Scientist: What is the starting design, and how does it sit on its target?

The target is a Trm112 family protein from Pseudomonadota: MDTKHLDMIVCPVTKSPLQHLDSERLAQMNTAIDAGGVHNHAEQSVSESLGEALVTHDGRVIYPIVDGIPILLEEESIDWNQIVE

The starting binder is a nanobody: QVQLQESGGGLVQAGSSLRLACAATGSDSIPHLMGWYRQAPGKQRGMVAIISSSGRTIYADSVKGRFTISRDNAKNTVYLQMNSLKPEDTATYYCHAVDLIPGDGYYGVAHYWGQGTQVTVSS

This is the structural model for those sequences.
């Protein structure tokens, strides 16, 4: 994803700005996805590793990026608490 | 402005197949991500399948092995082949597209939705 306009992209629910999920947290998320315990907001199991993602500044809500396009739908979002709790 | 038009829904018996089509019209730009979402009464809308312009596909676990998404870039059309249909697949199926919004005031992504097509699977 081209990052030069990232500060103009906001969470569709809270309207708060989003940032790239850093590579270390992305790896933690992908480890949890591979283990089979991650669900999105629509309660669907997330079974595909993510190449990139965006996150709210509080670190709580993750939005997947597919082929450089952030989907930015609440139903696709992932709560970070699943990964560390 | 991109417009999405679904077709191919209907009433079928369990075990049957249907093929949905979604034609994208109205712009020189083809949306990069296209796919299908579905919503049954009393449920949240959820992803069924996504396909990118590079051909990458993602499926909901509940449809893997039964549904196949494909894209005909020459016709700006995305298809969902639905095999071995179950009553649980009964829903309104919405075509969806996502692309980045170009311009000076870059604010996020453009979402495009079709009006929906009903799929009903009887036992």

Colleague: Every structure and outcome here is computed, and none is backed by experiment. Numbering runs sequentially along each chain, with no antibody scheme.

The binder's Leu33 rests on a hydrophobic patch formed by target Val66, Ile69 and Ile71, while its Ser52 and Ser54 hydrogen-bond to target Asp67. CDR3 follows the target from Ile69 to Leu73. In the framework, Tyr37 hydrogen-bonds to target Glu76, and Arg45 and Lys64 form salt bridges with target Glu75 and Glu48.

Scientist: Call the best design so far the reference. What does phenylalanine in place of Leu33, in the binder's CDR1, do?

Colleague: It is predicted to diminish binding greatly. Leucine lies against target Val66, Ile69 and Ile71, whereas the variant has no reliable placement. The ring may be too bulky.

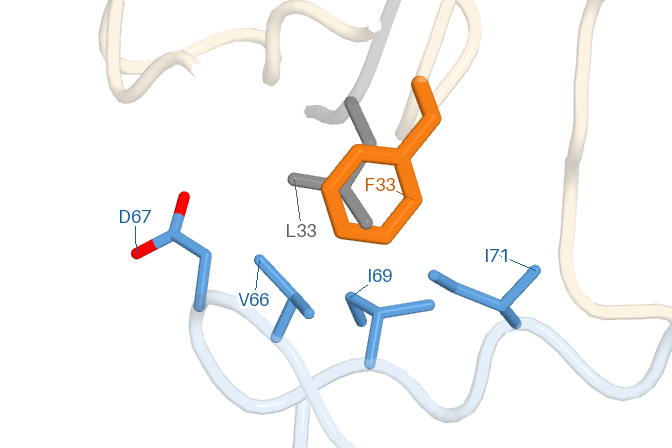
Phenylalanine in place of Leu33 by target Val66, Ile69 and Ile71, with the old side chain gray, the new one orange and target residues blue. Only one of the repeated predictions is pictured each time, with dashes for its possible hydrogen bonds; the discussion ignores those that don't recur across predictions.

Scientist: And methionine in place of Leu33?

Colleague: That also comes out far behind in the prediction, with no dependable pose. Methionine is hydrophobic and similar in size, so leucine's branched shape probably matters.

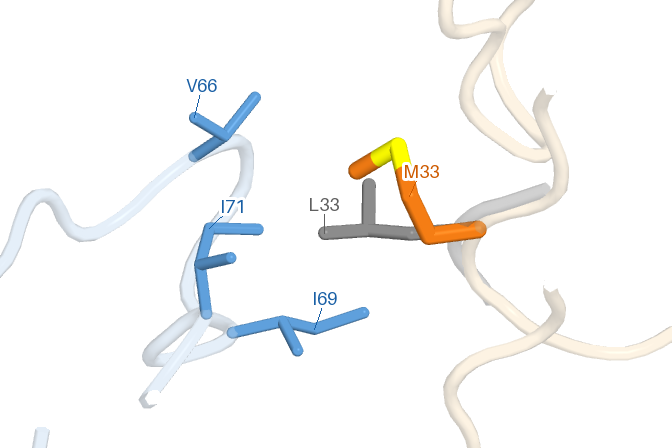
Methionine in place of Leu33, by target Val66, Ile69 and Ile71.

Scientist: In CDR3, what about asparagine in place of His111?

Colleague: It is predicted to boost binding and becomes the reference. Histidine hydrogen-bonds to the backbone of target Ile71 and leans on Leu73, while asparagine only grazes Leu72 and Leu73. These contacts don't explain the gain.

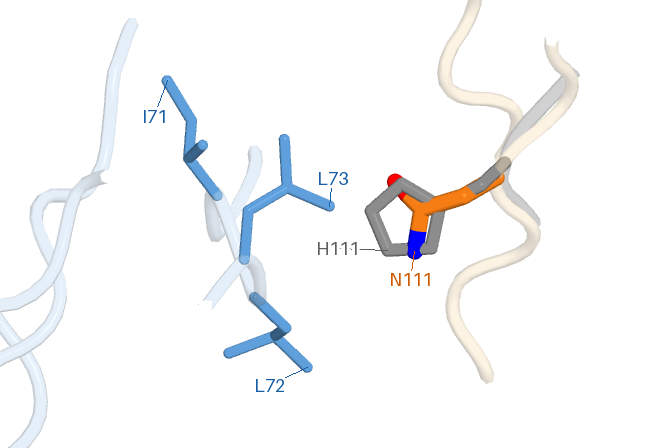
Asparagine in place of His111, by target Ile71, Leu72 and Leu73.

Scientist: Leucine in place of Pro31, in CDR1?

Colleague: This step comes out behind in the prediction, so proline stays. Neither residue holds a contact with the target, but the binder's Leu33 loses touch with target Ile71, perhaps through a change in loop shape.

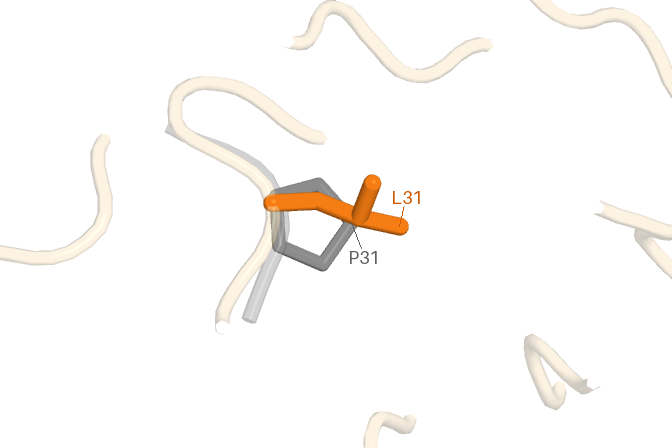
Leucine in place of Pro31, with no target residue close enough to draw.

Scientist: Suppose we combine tyrosine in place of Ser54 and aspartate in place of Ile58, in CDR2, with histidine in place of Tyr107, in CDR3.

Colleague: Predicted binding diminishes sharply. In the reference, Ser54 hydrogen-bonds to target Asp67, Ile58 covers target Val66, and Tyr107 meets target His5. The variant cannot be placed with confidence. A charge beside valine seems unsuitable, but no substitution can be singled out.

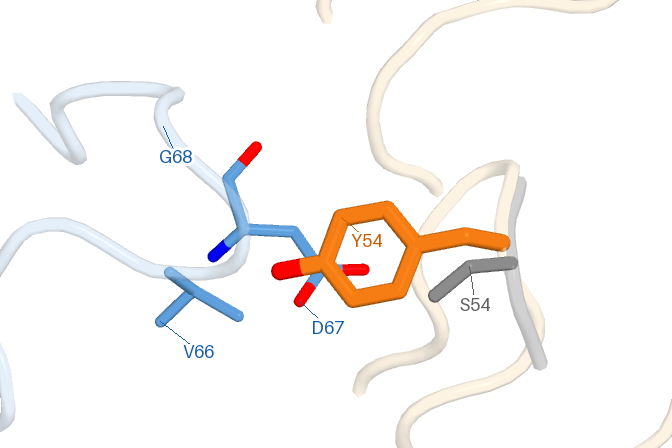
Tyrosine in place of Ser54, laid onto the earlier pose by target Val66, Asp67 and Gly68.

Scientist: What of phenylalanine in place of Leu33 with arginine in place of Tyr107?

Colleague: The pair falls far behind in the prediction. It alters side chains that meet the target's hydrophobic patch and His5, and no trustworthy pose emerges. Phenylalanine does comparable harm alone, so this says little about arginine.

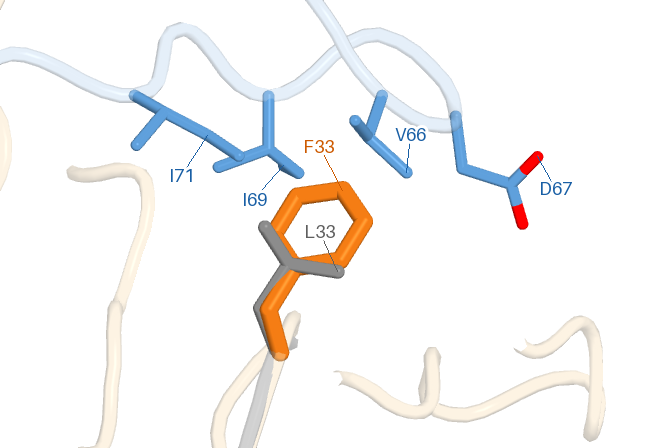
Phenylalanine in place of Leu33, laid onto the earlier pose by target Val66, Ile69 and Ile71.

Scientist: Within CDR2, how about threonine in place of Ser52 and lysine in place of Arg56?

Colleague: Together they come out ahead in the prediction, and both join the reference. Threonine keeps serine's hydrogen bond and packing with target Asp67. Lysine, like arginine, only brushes target Val66 and Asp67, and the binder's Leu100 comes off target Ile69. Threonine's methyl might steady its hydroxyl, though either substitution could be responsible.

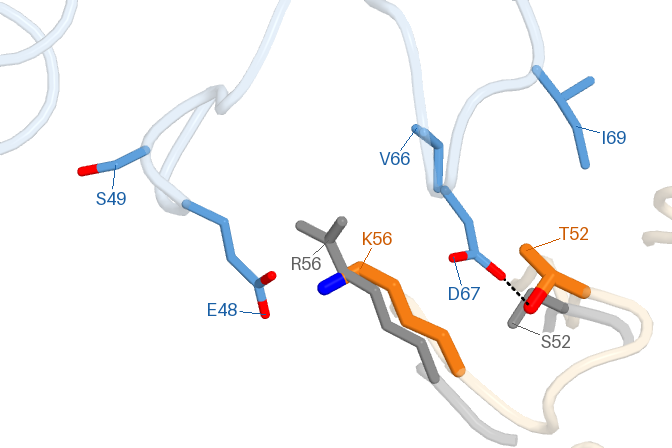
Threonine in place of Ser52 and lysine in place of Arg56, by target Ser49, Val66, Asp67 and Ile69.

Scientist: And tyrosine in place of Leu33?

Colleague: It is predicted to diminish binding severely. Leucine reaches target Ile69 and Ile71, tyrosine only Ile69. The binder shifts, its Tyr106 finding target Val10 and Pro17 while its Thr52 lets go of target Asp67. Again, a ring appears to fit poorly here.

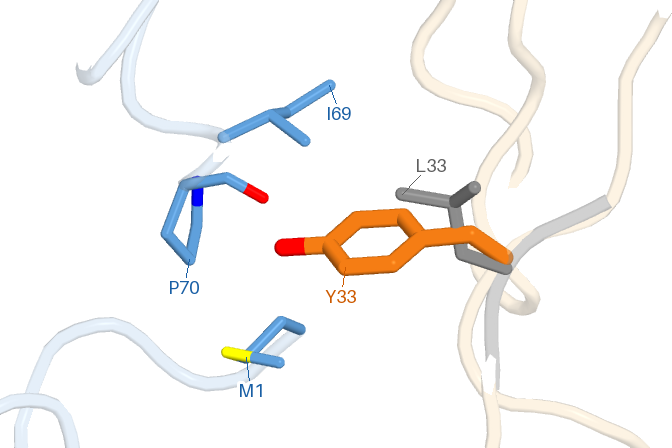
Tyrosine in place of Leu33 by target Met1, Ile69 and Pro70, with the old binder laid onto the new pose.

Scientist: In CDR3, aspartate in place of Gly108 plus glutamate in place of Asn111?

Colleague: That lands far behind in the prediction. The contacts don't say why: position 108 still has no steady partner, and 111 still skims target Leu72 and Leu73. The target's acidic residues may repel the added negative charge.

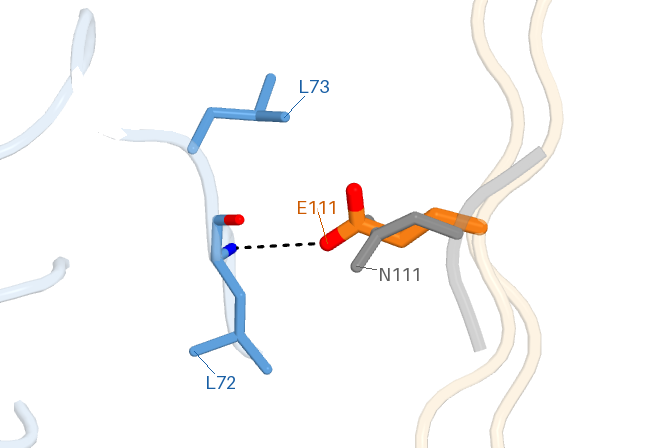
Glutamate in place of Asn111, by target Leu72 and Leu73.

Scientist: Take proline in place of Ile50 in CDR2, with arginine in place of Leu100 and glycine in place of Asp104 in CDR3.

Colleague: Binding is predicted to diminish greatly. Proline gives up isoleucine's contact with target Val66. Arginine gains a hydrogen bond to the backbone of target Gly68, which leucine only grazes, and position 104 stays unengaged. The binder also loses packing from Leu33 to target Ile71, and from Val109 to target Ile9 and Leu72. Those hydrophobic losses plausibly outweigh the new bond.

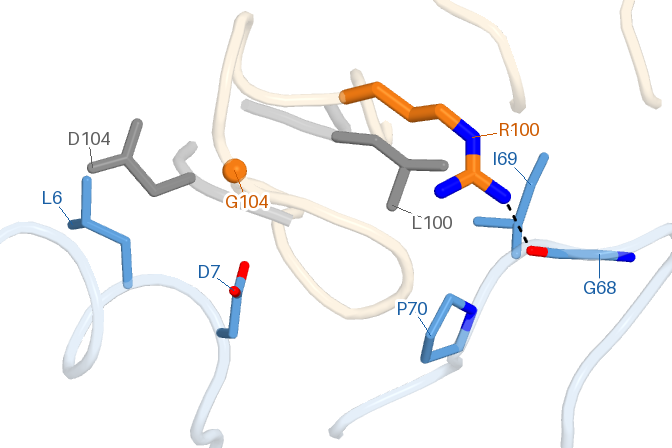
Arginine in place of Leu100 and glycine in place of Asp104, with target Asp7, Gly68 and Pro70.

Scientist: What about phenylalanine in place of Leu100, phenylalanine in place of Tyr106 and alanine in place of Val109, all in CDR3?

Colleague: They come out behind in the prediction. Position 100 remains marginal, and 106 trades a faint touch on target Asp7 for packing against Met8. Valine nestles among target Ile9, Pro70 and Leu72, whereas alanine scarcely reaches Pro70, which may be the cost.

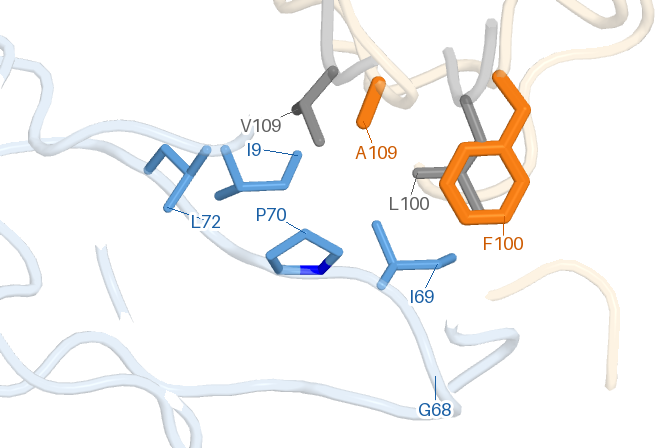
Alanine in place of Val109 and phenylalanine in place of Leu100, by target Ile9, Gly68, Pro70 and Leu72.

Scientist: Isoleucine in place of Thr52, with asparagine in place of Tyr106?

Colleague: The prediction puts this step far behind. Asparagine reaches target Met8, and isoleucine lies against target Val66 and Asp67, but threonine's hydrogen bond is gone. The binder's Leu33, Met47 and Lys64 also lose contacts with target Ile71, Glu76 and Ser47, respectively.

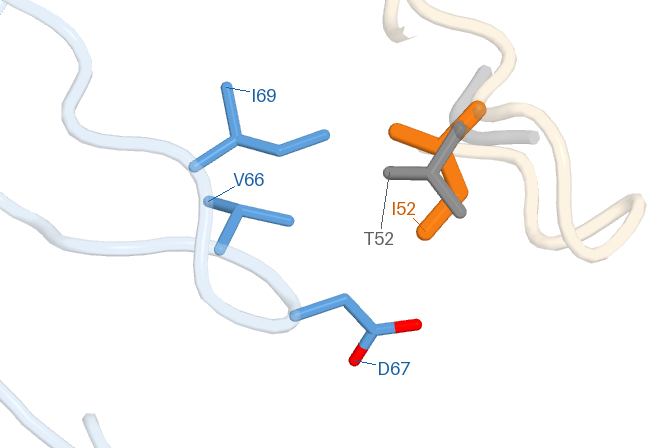
Isoleucine in place of Thr52, by target Val66, Asp67 and Ile69.

Scientist: And isoleucine in place of Thr52 by itself?

Colleague: It too is predicted to diminish binding sharply. It touches target Asp67 without a hydrogen bond, and the same contacts vanish elsewhere. Both side chains are beta-branched, which suggests that the target's carboxylate favors threonine's hydroxyl over extra hydrocarbon.

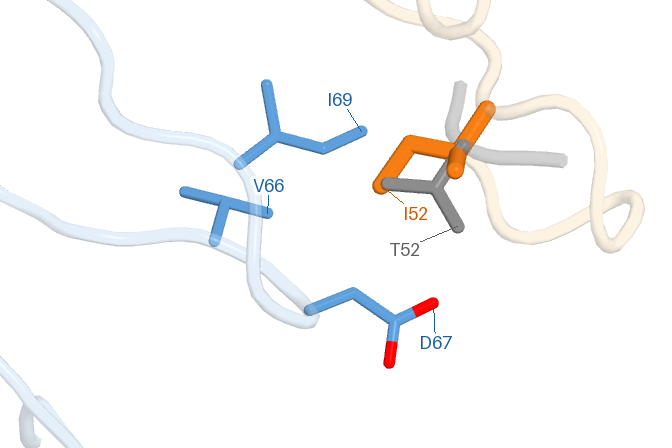
Isoleucine alone in place of Thr52, by target Val66, Asp67 and Ile69.

Scientist: How do isoleucine in place of Leu33 and methionine in place of Ile58 fare?

Colleague: They come out behind in the prediction. Position 33 keeps target Ile69 but exchanges Ile71 for Val66, while 58 stays on target Val66. Both remain hydrophobic, so detailed shape may be the difference.

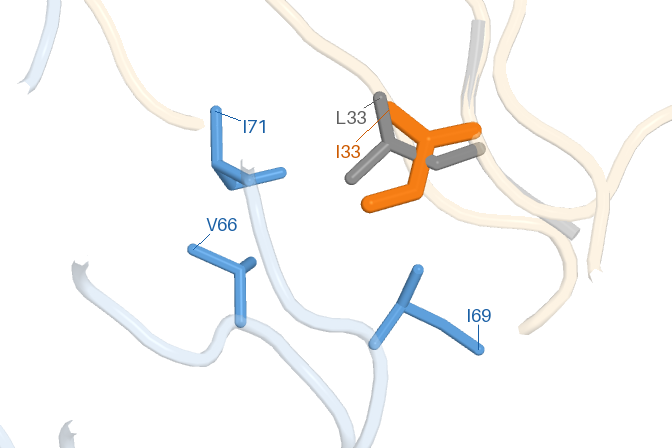
Isoleucine in place of Leu33, by target Val66, Ile69 and Ile71.

Scientist: Serine in place of Leu33, along with arginine in place of Ile101 in CDR3?

Colleague: Predicted binding diminishes greatly. Serine hardly reaches target Ile69 and misses Ile71, while position 101 has no lasting contact either way. Serine is probably too small and polar for the patch, though arginine may contribute.

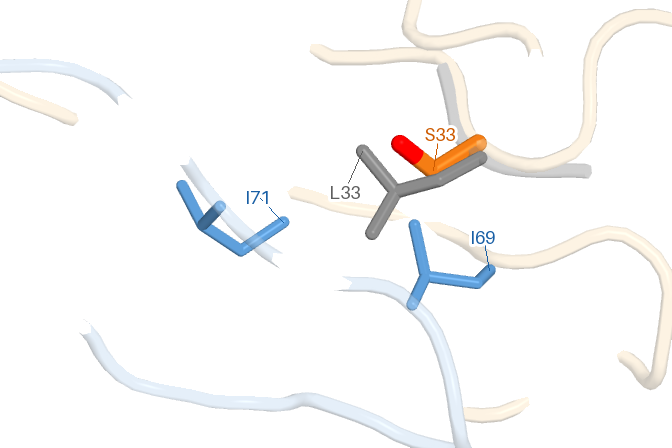
Serine in place of Leu33, by target Ile69 and Ile71.

Scientist: What about leucine in place of Pro31 with tyrosine in place of Val109?

Colleague: The pair is predicted to boost binding, and both enter the reference. Tyrosine preserves valine's packing against target Ile9, Pro70 and Leu72 and adds hydrogen bonds to the backbone of the latter two. The binder's Leu31 has no steady partner and is unfavorable alone in an earlier reference, so tyrosine is the likelier cause.

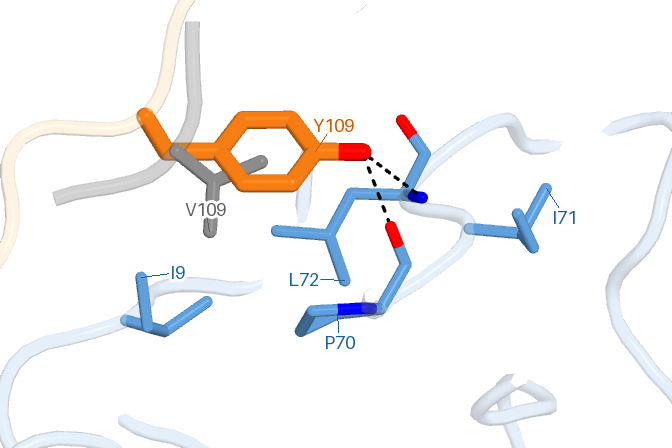
Tyrosine in place of Val109, by target Ile9, Pro70 and Leu72.

Scientist: In CDR3, lysine in place of Pro102, threonine in place of Tyr106 and serine in place of Ala110?

Colleague: This step comes out ahead in the prediction, and all three are kept. None of the new residues steadily touches the target. Tyr106, which by now rests on target Met8, is gone, and the binder's Tyr107 takes up that contact. The loop may settle better, but the contacts leave the cause open.

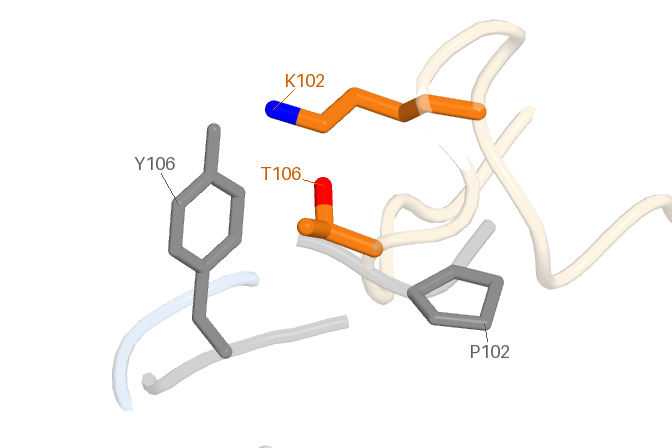
Threonine in place of Tyr106 and lysine in place of Pro102, with the old binder laid onto the new pose and no target residue close enough to draw.

Scientist: Aspartate in place of Thr52 and glycine in place of Ser54?

Colleague: They are predicted to diminish binding severely. Both hydrogen bonds to target Asp67 disappear, the binder shifts, and its Lys64 loses the salt bridge to target Glu48. Removing the hydroxyls and introducing a like charge probably both hurt.

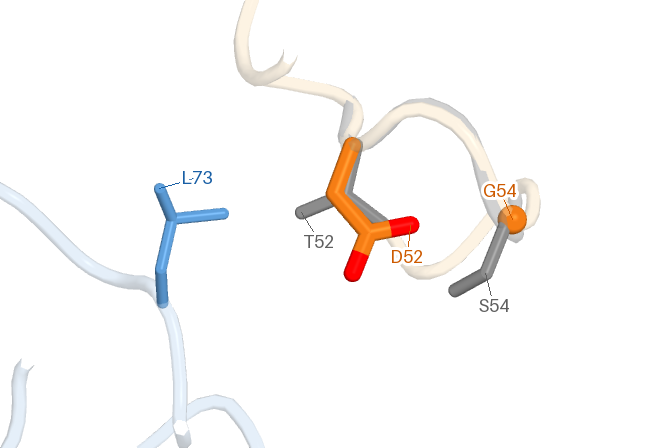
Aspartate in place of Thr52 and glycine in place of Ser54, with target Leu73 and the old binder laid onto the new pose.

Scientist: And valine in place of Ser54, alanine in place of Ile58 and arginine in place of Tyr107?

Colleague: That falls far behind in the prediction, without a credible pose. It removes a hydroxyl bonded to target Asp67, trims the side chain covering target Val66, and replaces the ring against target His5 and Met8. Any of these could matter.

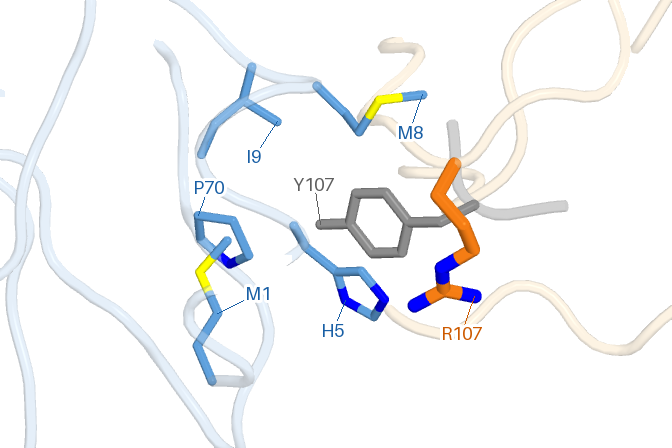
Arginine in place of Tyr107, laid onto the earlier pose by target His5, Met8 and Ile9.

Scientist: Which design is best overall?

Colleague: The reference carrying Leu31, Thr52, Lys56, Lys102, Thr106, Tyr109, Ser110 and Asn111. It comes out far ahead of the start in the prediction, with a confidently modelled interface in which its Asn111 now hydrogen-bonds to the backbone of target Leu72.

Its sequence is: QVQLQESGGGLVQAGSSLRLACAATGSDSILHLMGWYRQAPGKQRGMVAIITSSGKTIYADSVKGRFTISRDNAKNTVYLQMNSLKPEDTATYYCHAVDLIKGDGTYGYSNYWGQGTQVTVSS

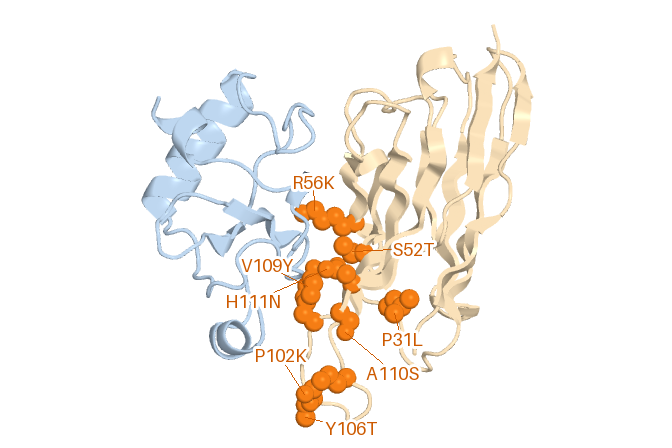
The whole final complex, with the target pale blue, the binder pale orange and side chains that differ from the start as orange spheres.

Scientist: So what does this target want from a binder?

Colleague: The predictions favor leucine at binder position 33, against the patch around target Ile69, and small hydroxyl side chains at 52 and 54 for target Asp67. At 109 they favor tyrosine, which both packs and hydrogen-bonds along target Pro70 and Leu72, and at 111, asparagine. Keeping the binder's Ile50 and Ile58 near target Val66, and its Tyr107 on target His5 and Met8, also looks useful, though that evidence comes from combined substitutions. The framework's polar contacts with target Glu48, Glu75 and Glu76 persist but are not tested directly.

The predictions disfavor aromatic rings or methionine at 33 and isoleucine at 52. Less certainly, they disfavor shrinking the hydrophobic side chains at the interface and adding negative charge near this acidic surface.